User: What surface does this minibinder cover on its target, a YadA-like family protein?

Target: AINGSQLYYTNQAINQSVTNLGNYVVNMGDQINQRIDNVESDSKAGTAAAMAVAGLPQAYLPGKSMMAVAGGVYRGESGYAVGFSSISDGGNWVIKGTATGNSRGHYGATAGVGYQW

Starting binder: DDAVVVAVAIPLPPPPADEDGEEDGDEYIRRTKRNIQAALEDLQRQLEEVEDTDPTKAKAIRILIDVLERILELLN

The predicted pose of the binder on its target:
């Protein structure tokens, strides 16, 4: 059986539990929204860095070497790339390397070799 | 709306011939630094032309300037 004192404390516990659950739901929603915003910013920054790599020129004459830099901005985020390329004296081999960074502090690198005839 | 790429090519001097290595290496580095400095001067002029009218391009140019200045520091 429940007396008046027991009912009063039971209602207080229910009210506190509802309040705690409500706060938990709001906090989880805020955490989810913040994670979505971070993923969006990371994606935009990665895109900016990739655009910078795609914009790098490379050496195109036999026996020549080139350094290049590119900077990209995409929807409020930014990235940069530095590239090095070289073509053999015979003109058949091409090497290149790149390094990237972005406004979110992420870095990348590539290397490549090609043969042309 | 704001999607911009700016790039600069910096030719590297040919490797030195079969000559005394230390002095040839210093000259190779000096020529490379000169080419980077020329690119920096060109980027500064481009920045002044667009700084008030195209802030997205100005931001891309500032990134390039910062990168090249860091490369110059590595060559010292």
């Amino acid at each position: 059986a429940i007396n008046g004192s027991q009912l009063y404390y039971t209602n207080q516990a229910i009210n506190q539990s509802v309040t705690n659950l409500g706060n938990y739901v709001v906090n989880m929603g805020d955490q989810i929204n913040q994670r979505i915003d971070n993923v969006e910013s990371d994606s935009k920054a990665g895109t900016a860095a990739a655009m910078a790599v795609a914009g790098l020129p490379q050496a195109y004459l036999p026996g020549k070497s080139m350094m290049a830099v590119a900077g990209g901005v995409y929807r409020g985020e930014s990235g940069y790339a530095v590239g090095f390329s070289s073509i053999s004296d015979g003109g058949n081999w091409v090497i290149k390397g790149t390094a990237t960074g972005n406004s979110r502090g992420h870095y990348g690198a590539t290397a490549g070799v090609g043969y042309q005839w | 709306d704001d999607a911009v790429v700016v790039a600069v090519a910096i030719p590297l001097p040919p490797p030195p011939a079969d000559e005394d290595g230390e002095e040839d290496g210093d000259e190779y580095i000096r020529r490379t630094k000169r080419n980077i400095q020329a690119a920096l001067e060109d980027l500064q002029r481009q920045l002044e032309e667009v700084e008030d009218t195209d802030p997205t391009k100005a931001k891309a140019i500032r990134i390039l300037i910062d990168v090249l200045e860091r490369i110059l520091e590595l060559l010292n």

Reply: It covers the target strand from Ser65 to Tyr74, the loop after it, and nearby side chains such as Met51, Tyr80 and Phe84. The binder's strand pairs with the target's through backbone hydrogen bonds, while its second helix lies across a sheet face rich in glycine and valine. All structures and binding outcomes here come from a structure prediction model, not from measurement.

User: What do the binder replacements Val4Ala and Arg31Glu do?

Reply: They are expected to enhance affinity, and this variant becomes the current lead. Strand position 4 keeps its backbone hydrogen bond to target Val73, while position 31, in the first helix, has no lasting target contact before or after. Binder Val67 gains contact with target Val69, but binder Leu12 lets go of target Ser65, and binder Asp2 stops resting against target Arg75. These shifts do not clearly explain the gain, and neither replacement can take sole credit.

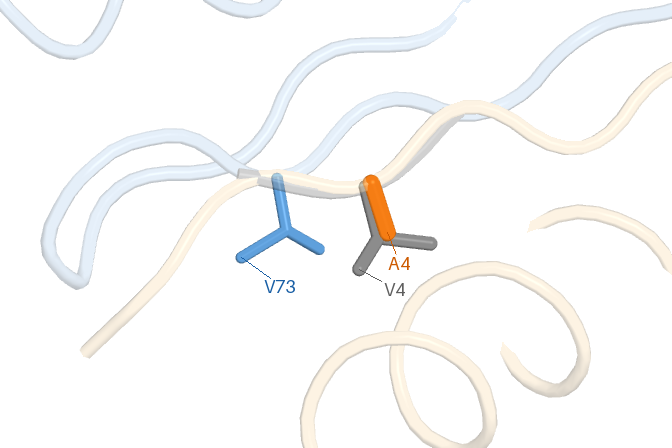
Val4Ala beside target Val73, with the old side chain gray, the new one orange and the target's residues blue. Each close-up shows one of several predicted models, with close polar atoms joined by dashes; some don't hold up in repeat predictions, and the text doesn't count them.

User: With those carried forward, how do Ala4His and Ala60Tyr fare?

Reply: By the model, this variant is far less likely to bind. In the current lead, Ala4 pairs with target Val73, and Ala60 in the second helix just grazes target Gly71 and Val73. The variant cannot be placed reliably, so its contacts are unknown. Rings may be too bulky where methyl groups sat.

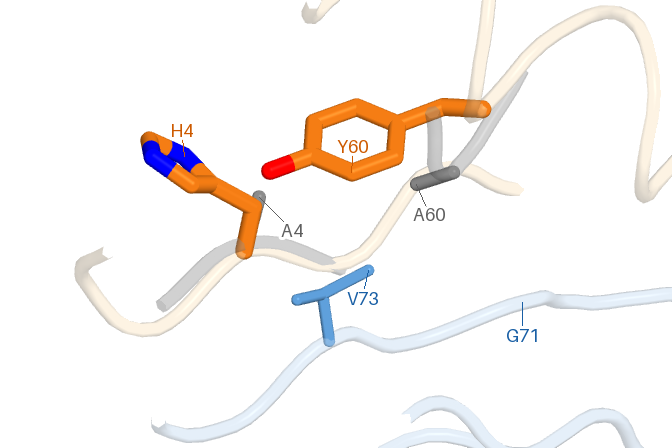
Ala4His and Ala60Tyr with target Gly71 and Val73.

User: What about Ala9Val and Ile10Phe, farther along the strand?

Reply: The pair is expected to reduce affinity sharply. Ala9 lies against target Met66, and Ile10 meets target Met67 through both packing and a backbone hydrogen bond. No dependable complex emerges with the replacements. Added bulk might disturb strand pairing, though either position could be responsible.

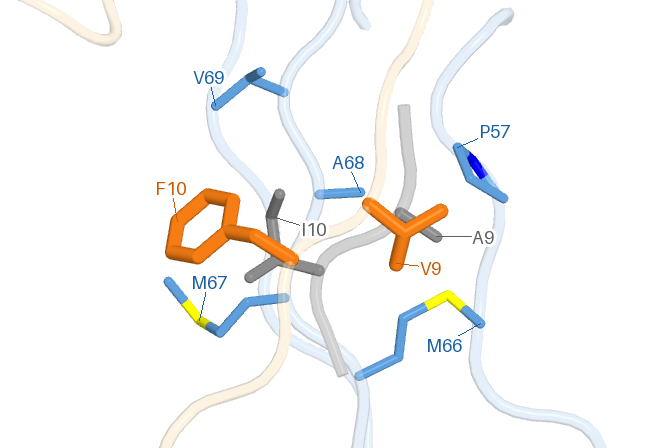
Ala9Val and Ile10Phe near target Pro57, Met66 and Met67.

User: And Ile63Met with Leu64Phe in the second helix?

Reply: That variant is much less likely to bind, by the model. Ile63 skims the target around Gly71 and Tyr80, while Leu64 rests on target Val69, Ala70 and Gly71. Where the new side chains would sit is uncertain, but a rigid phenyl ring could hold the helix away from this flat patch.

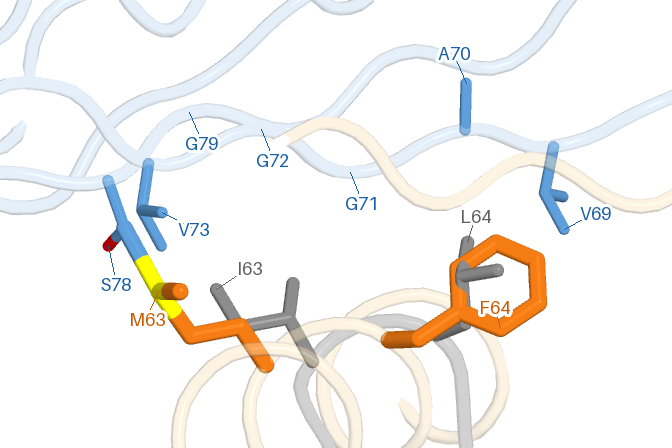
Ile63Met and Leu64Phe over target Val69 through Val73, Ser78 and Gly79.

User: What happens with Asp1Arg and Val6Tyr?

Reply: They are expected to reduce affinity. Asp1, at the binder's tip, brushes target Arg75, whereas arginine finds no stable partner. Strand position 6 keeps its backbone hydrogen bond to target Gly71. Repulsion between the arginines or a poorly accommodated tyrosine could contribute, but the contacts do not settle it.

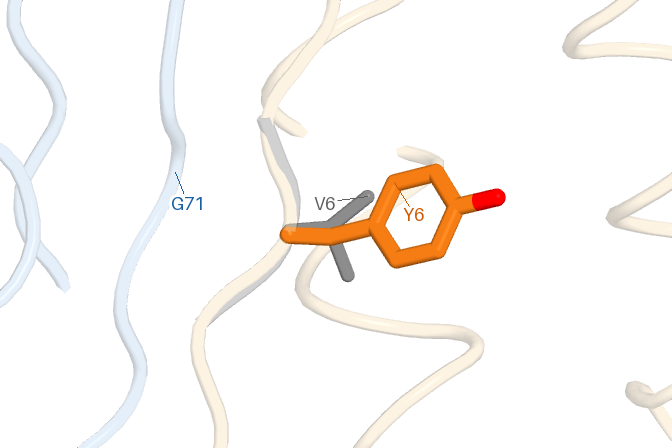
Val6Tyr beside target Gly71.

User: How about Ile10Arg and Ile71Leu?

Reply: By the model, they leave the binder far less likely to bind. Ile10 lies against target Met67, and Ile71 in the second helix lightly touches target Val69. The variant has no trustworthy placement. A charge beside a nonpolar methionine is plausibly costly, although the helix replacement may also matter.

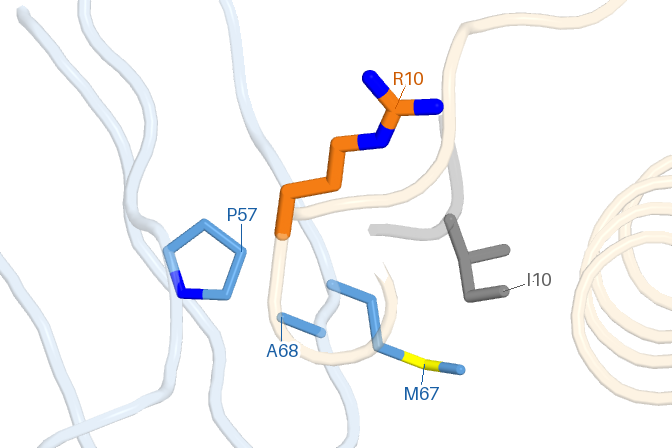
Ile10Arg overlaid on the current lead's pose, near target Pro57, Met67 and Ala68.

User: What do Leu64Ala and Val67Thr do?

Reply: Together they are expected to enhance affinity greatly, and this variant becomes the current lead. Leu64 pressed against target Val69, Ala70 and Gly71; alanine only grazes Val69 and Gly71. Threonine at 67, shaped like valine but more polar, keeps contact with target Val69 and gives up Tyr80. Elsewhere, binder Ile63 settles onto target Gly71, and binder Asp2 and Leu12 regain their packing against target Arg75 and Ser65, respectively. A smaller residue at 64 may let the helix seat better on the sheet, which would also fit the phenylalanine result, but the effects of the two replacements cannot be separated.

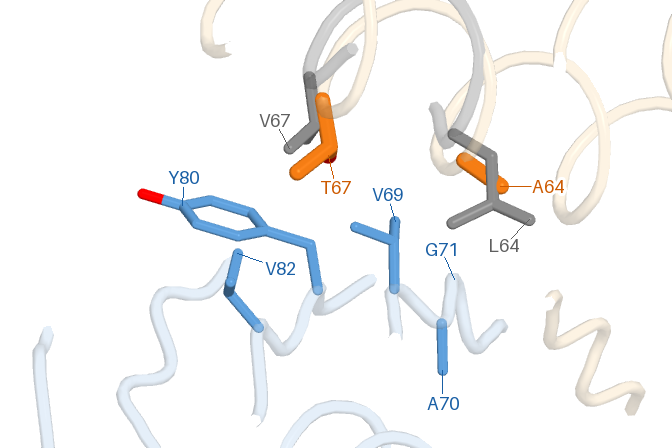
Leu64Ala and Val67Thr with target Val69, Ala70, Gly71, Tyr80 and Val82.

User: Building on that, what about Ala7Ser and Lys59Arg?

Reply: Expected affinity is about unchanged. On the strand, serine keeps alanine's contact with target Ala70 and adds a hydrogen bond to the backbone of target Gly55. On the second helix, arginine lies against target Val73 as lysine did, and also bonds to the backbone of target Gly76. The new bonds may merely repay the cost of taking polar groups out of water. Neither replacement is kept.

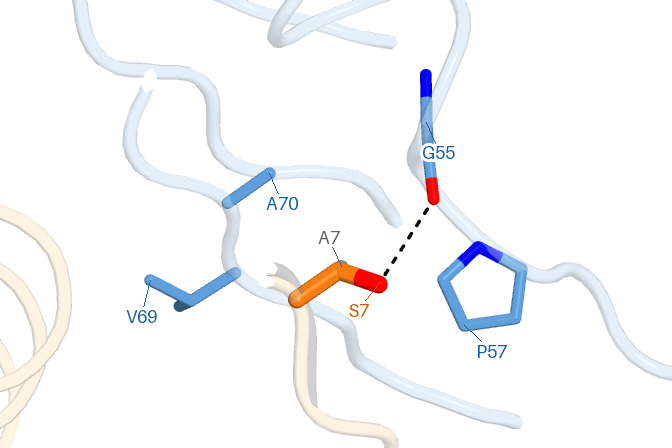
Ala7Ser among target Gly55, Pro57, Val69 and Ala70.

User: How do Asp2Leu and Val6Ile compare with the current lead?

Reply: The variant is less likely to bind, by the model. Leucine in the opening loop retains the backbone hydrogen bond to target Arg75, but loses aspartate's packing there and its hydrogen bond to target Gly76. Ile6 still pairs with target Gly71. A nonpolar side chain probably suits this polar target loop poorly, though extra bulk at 6 could contribute.

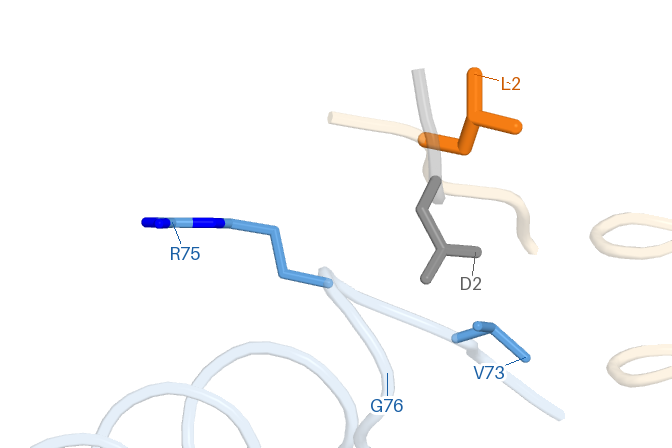
Asp2Leu near target Val73, Arg75 and Gly76.

User: What if Ala7Ser comes with Asp20Glu?

Reply: By the model, that variant is about as likely to bind as the current lead, which stays. Serine again touches target Ala70 and bonds to target Gly55. Loop position 20 has no persistent target contact with either acid, so serine itself appears tolerated without being useful.

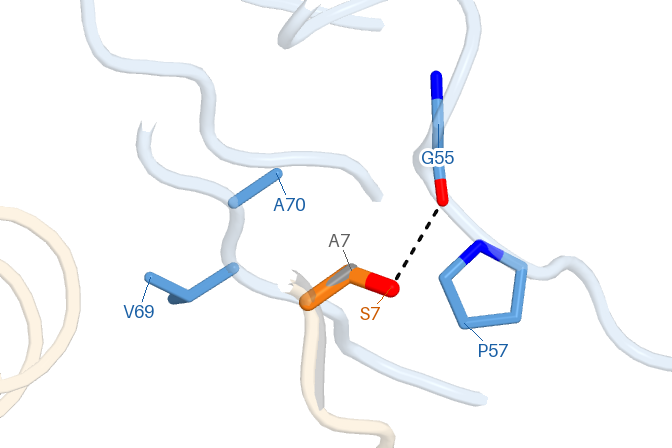
Ala7Ser with target Gly55, Pro57, Val69 and Ala70.

User: And Asp2Ile with Ala4Val?

Reply: This combination is expected to reduce affinity. Ile2 keeps the backbone bond and packing with target Arg75 but loses the hydrogen bond to target Gly76. Val4 still pairs with target Val73, and binder Ala3 gains contact with target Met51. The result fits a preference for a polar residue at 2, for alanine over the original valine at 4, or both.

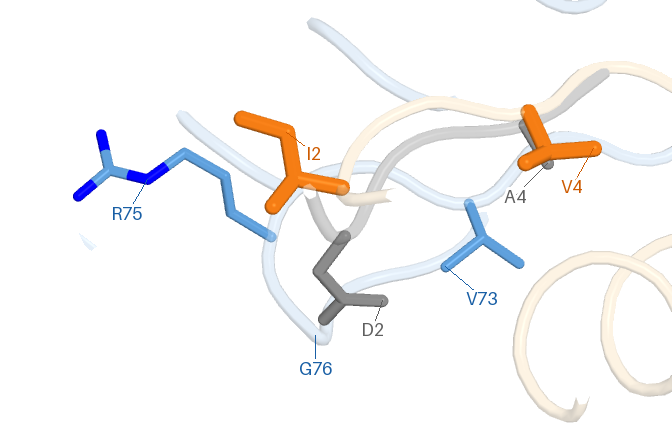
Asp2Ile and Ala4Val beside target Val73, Arg75 and Gly76.

User: What comes of Lys59Leu and Ala60Tyr?

Reply: The binder becomes far less likely to bind, by the model. Lys59 leans on target Val73, and Ala60 sits just within reach of target Gly71 and Val73. The variant's position on the target is unresolved. Both variants with Tyr60 behave this way, which suggests crowding beneath the helix without clearing Leu59.

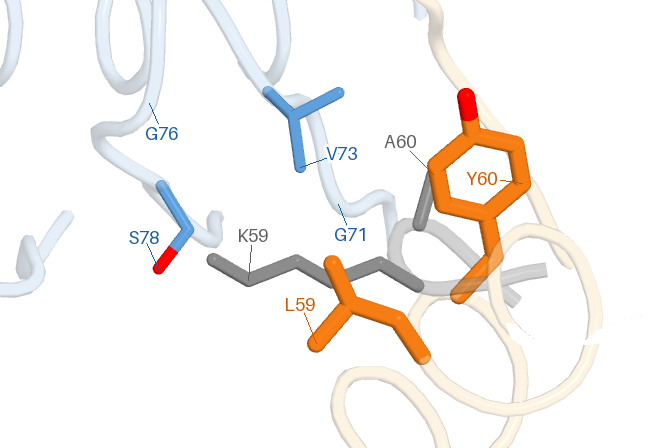
Lys59Leu and Ala60Tyr near target Gly71, Val73, Gly76 and Ser78.

User: How about Val8Ile and Glu69Arg?

Reply: They are expected to leave affinity much the same and are not carried forward. Strand position 8 keeps its backbone hydrogen bond to target Val69, and isoleucine, like valine, is branched in a way that suits strands. Binder position 69, in the second helix, does not steadily engage the target with either charge, which may be why the reversal is tolerated.

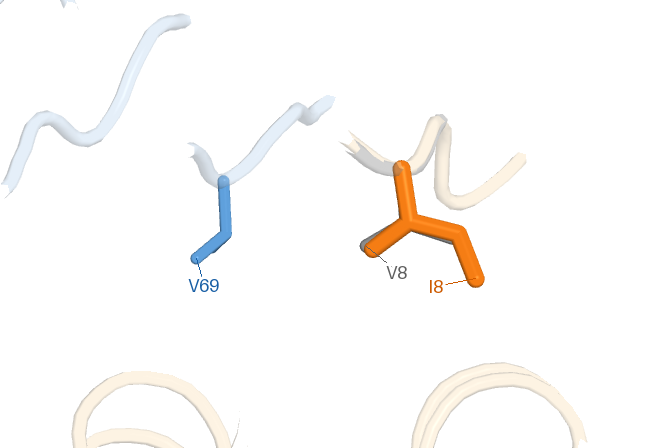
Val8Ile beside target Val69.

User: What do Ala4Leu and Ala60Gln do?

Reply: They are expected to reduce affinity severely. Ala4 pairs with target Val73 and Ala60 skims target Gly71 and Val73, but the model finds no reliable arrangement for the variant. As with histidine and tyrosine at these positions, limited room is a reasonable inference, here without any ring involved.

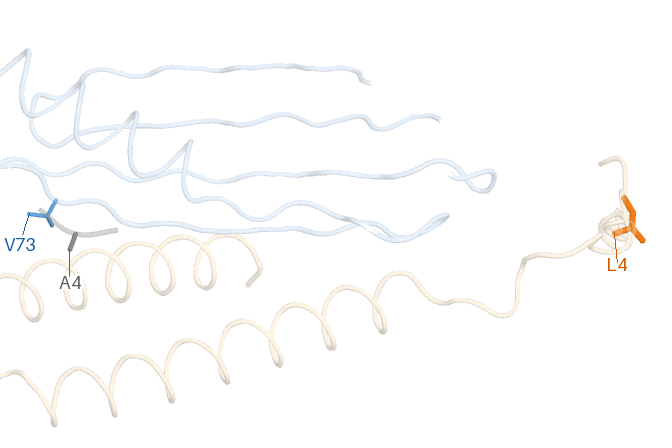
Ala4Leu overlaid on the current lead's pose, beside target Val73.

User: And Ala4Ser with Ala7Met?

Reply: By the model, this variant is much less likely to bind. Ser4 preserves the backbone bond to target Val73. Met7 keeps contact with target Ala70 and reaches Gly55 and Pro57 too, while binder Asp2 loses its packing against target Arg75. Methionine may wedge the strand out of position despite its wider reach, or serine may suit position 4 poorly.

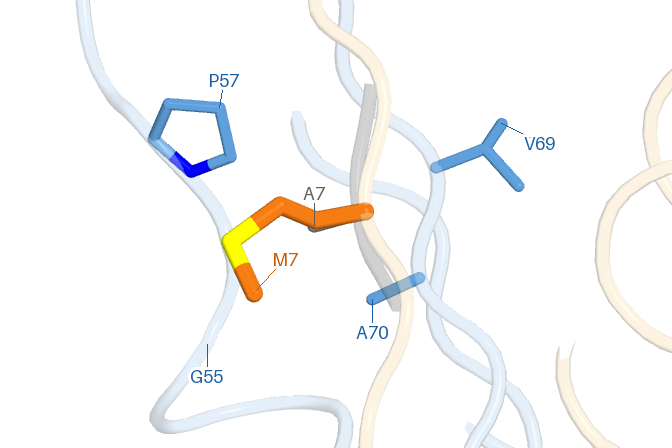
Ala7Met among target Gly55, Pro57, Val69 and Ala70.

User: What happens when Ala7Ser and Val8Ile are combined?

Reply: Expected affinity holds roughly level, so the current lead stays. Ser7 remains against target Ala70 and adds its bond to target Gly55, and Ile8 maintains backbone pairing with target Val69. These modest changes seem to fit side by side without adding anything.

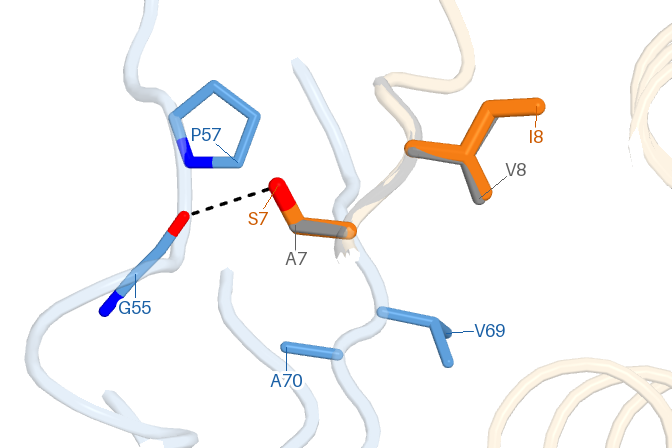
Ala7Ser and Val8Ile with target Gly55, Pro57, Val69 and Ala70.

User: How do Asp2Asn and Lys59Arg fare?

Reply: The variant is about equally likely to bind, by the model, and is not adopted. Asn2 keeps the backbone bond and packing with target Arg75 but loses the bond to target Gly76. Arg59 stays against target Val73 and makes its own bond to that glycine. A negative charge at 2 therefore seems dispensable, at least when arginine may be compensating.

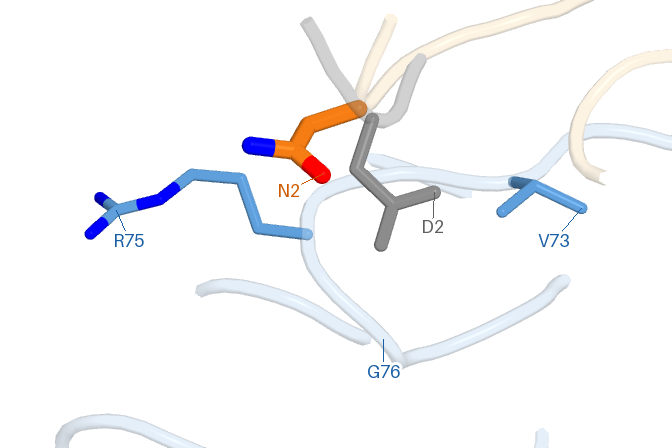
Asp2Asn near target Val73, Arg75 and Gly76.

User: Which design comes out best overall?

Reply: The one carrying Val4Ala, Arg31Glu, Leu64Ala and Val67Thr. By the model, it is far more likely to bind than the starting binder, and its interface is predicted with confidence.

Final binder: DDAAVVAVAIPLPPPPADEDGEEDGDEYIRETKRNIQAALEDLQRQLEEVEDTDPTKAKAIRIAIDTLERILELLN

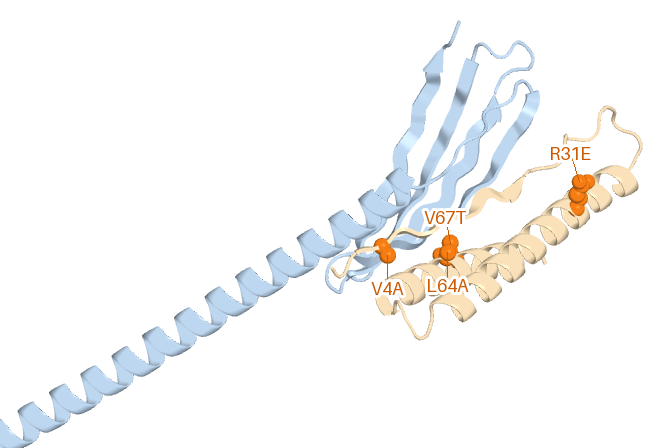
The whole final complex, with the target pale blue, the binder pale orange and side chains that differ from the start as orange spheres.

User: What does this target want from a binder?

Reply: The predictions favor a paired strand backed by a closely seated helix. Binder positions 2, 4, 6, 8, 10 and 12 form backbone hydrogen bonds with target Arg75, Val73, Gly71, Val69, Met67 and Ser65, respectively. Nonpolar binder side chains at 5, 9, 10, 12, 36 and 71 cover target Met51, Met66, Met67, Val82 and Phe84. From the second helix, Thr56 and Lys59 meet target Val73, Ile63 meets target Gly71 and Tyr80, and Thr67 and Leu68 meet target Val69.

Because the replacements come in pairs, individual preferences are inferences. The predictions favor alanine at binder positions 4 and 60, alanine at 64 together with threonine at 67, alanine or serine at 7, and a polar residue such as aspartate at 2. They also favor keeping Val6, Ala9 and Ile10, while accepting valine or isoleucine at 8 and lysine or arginine at 59. They disfavor nonpolar residues at 2, a ring or positive charge at 10, and bulk at 4, 7, 60 or 64, even when a larger side chain touches more of the target.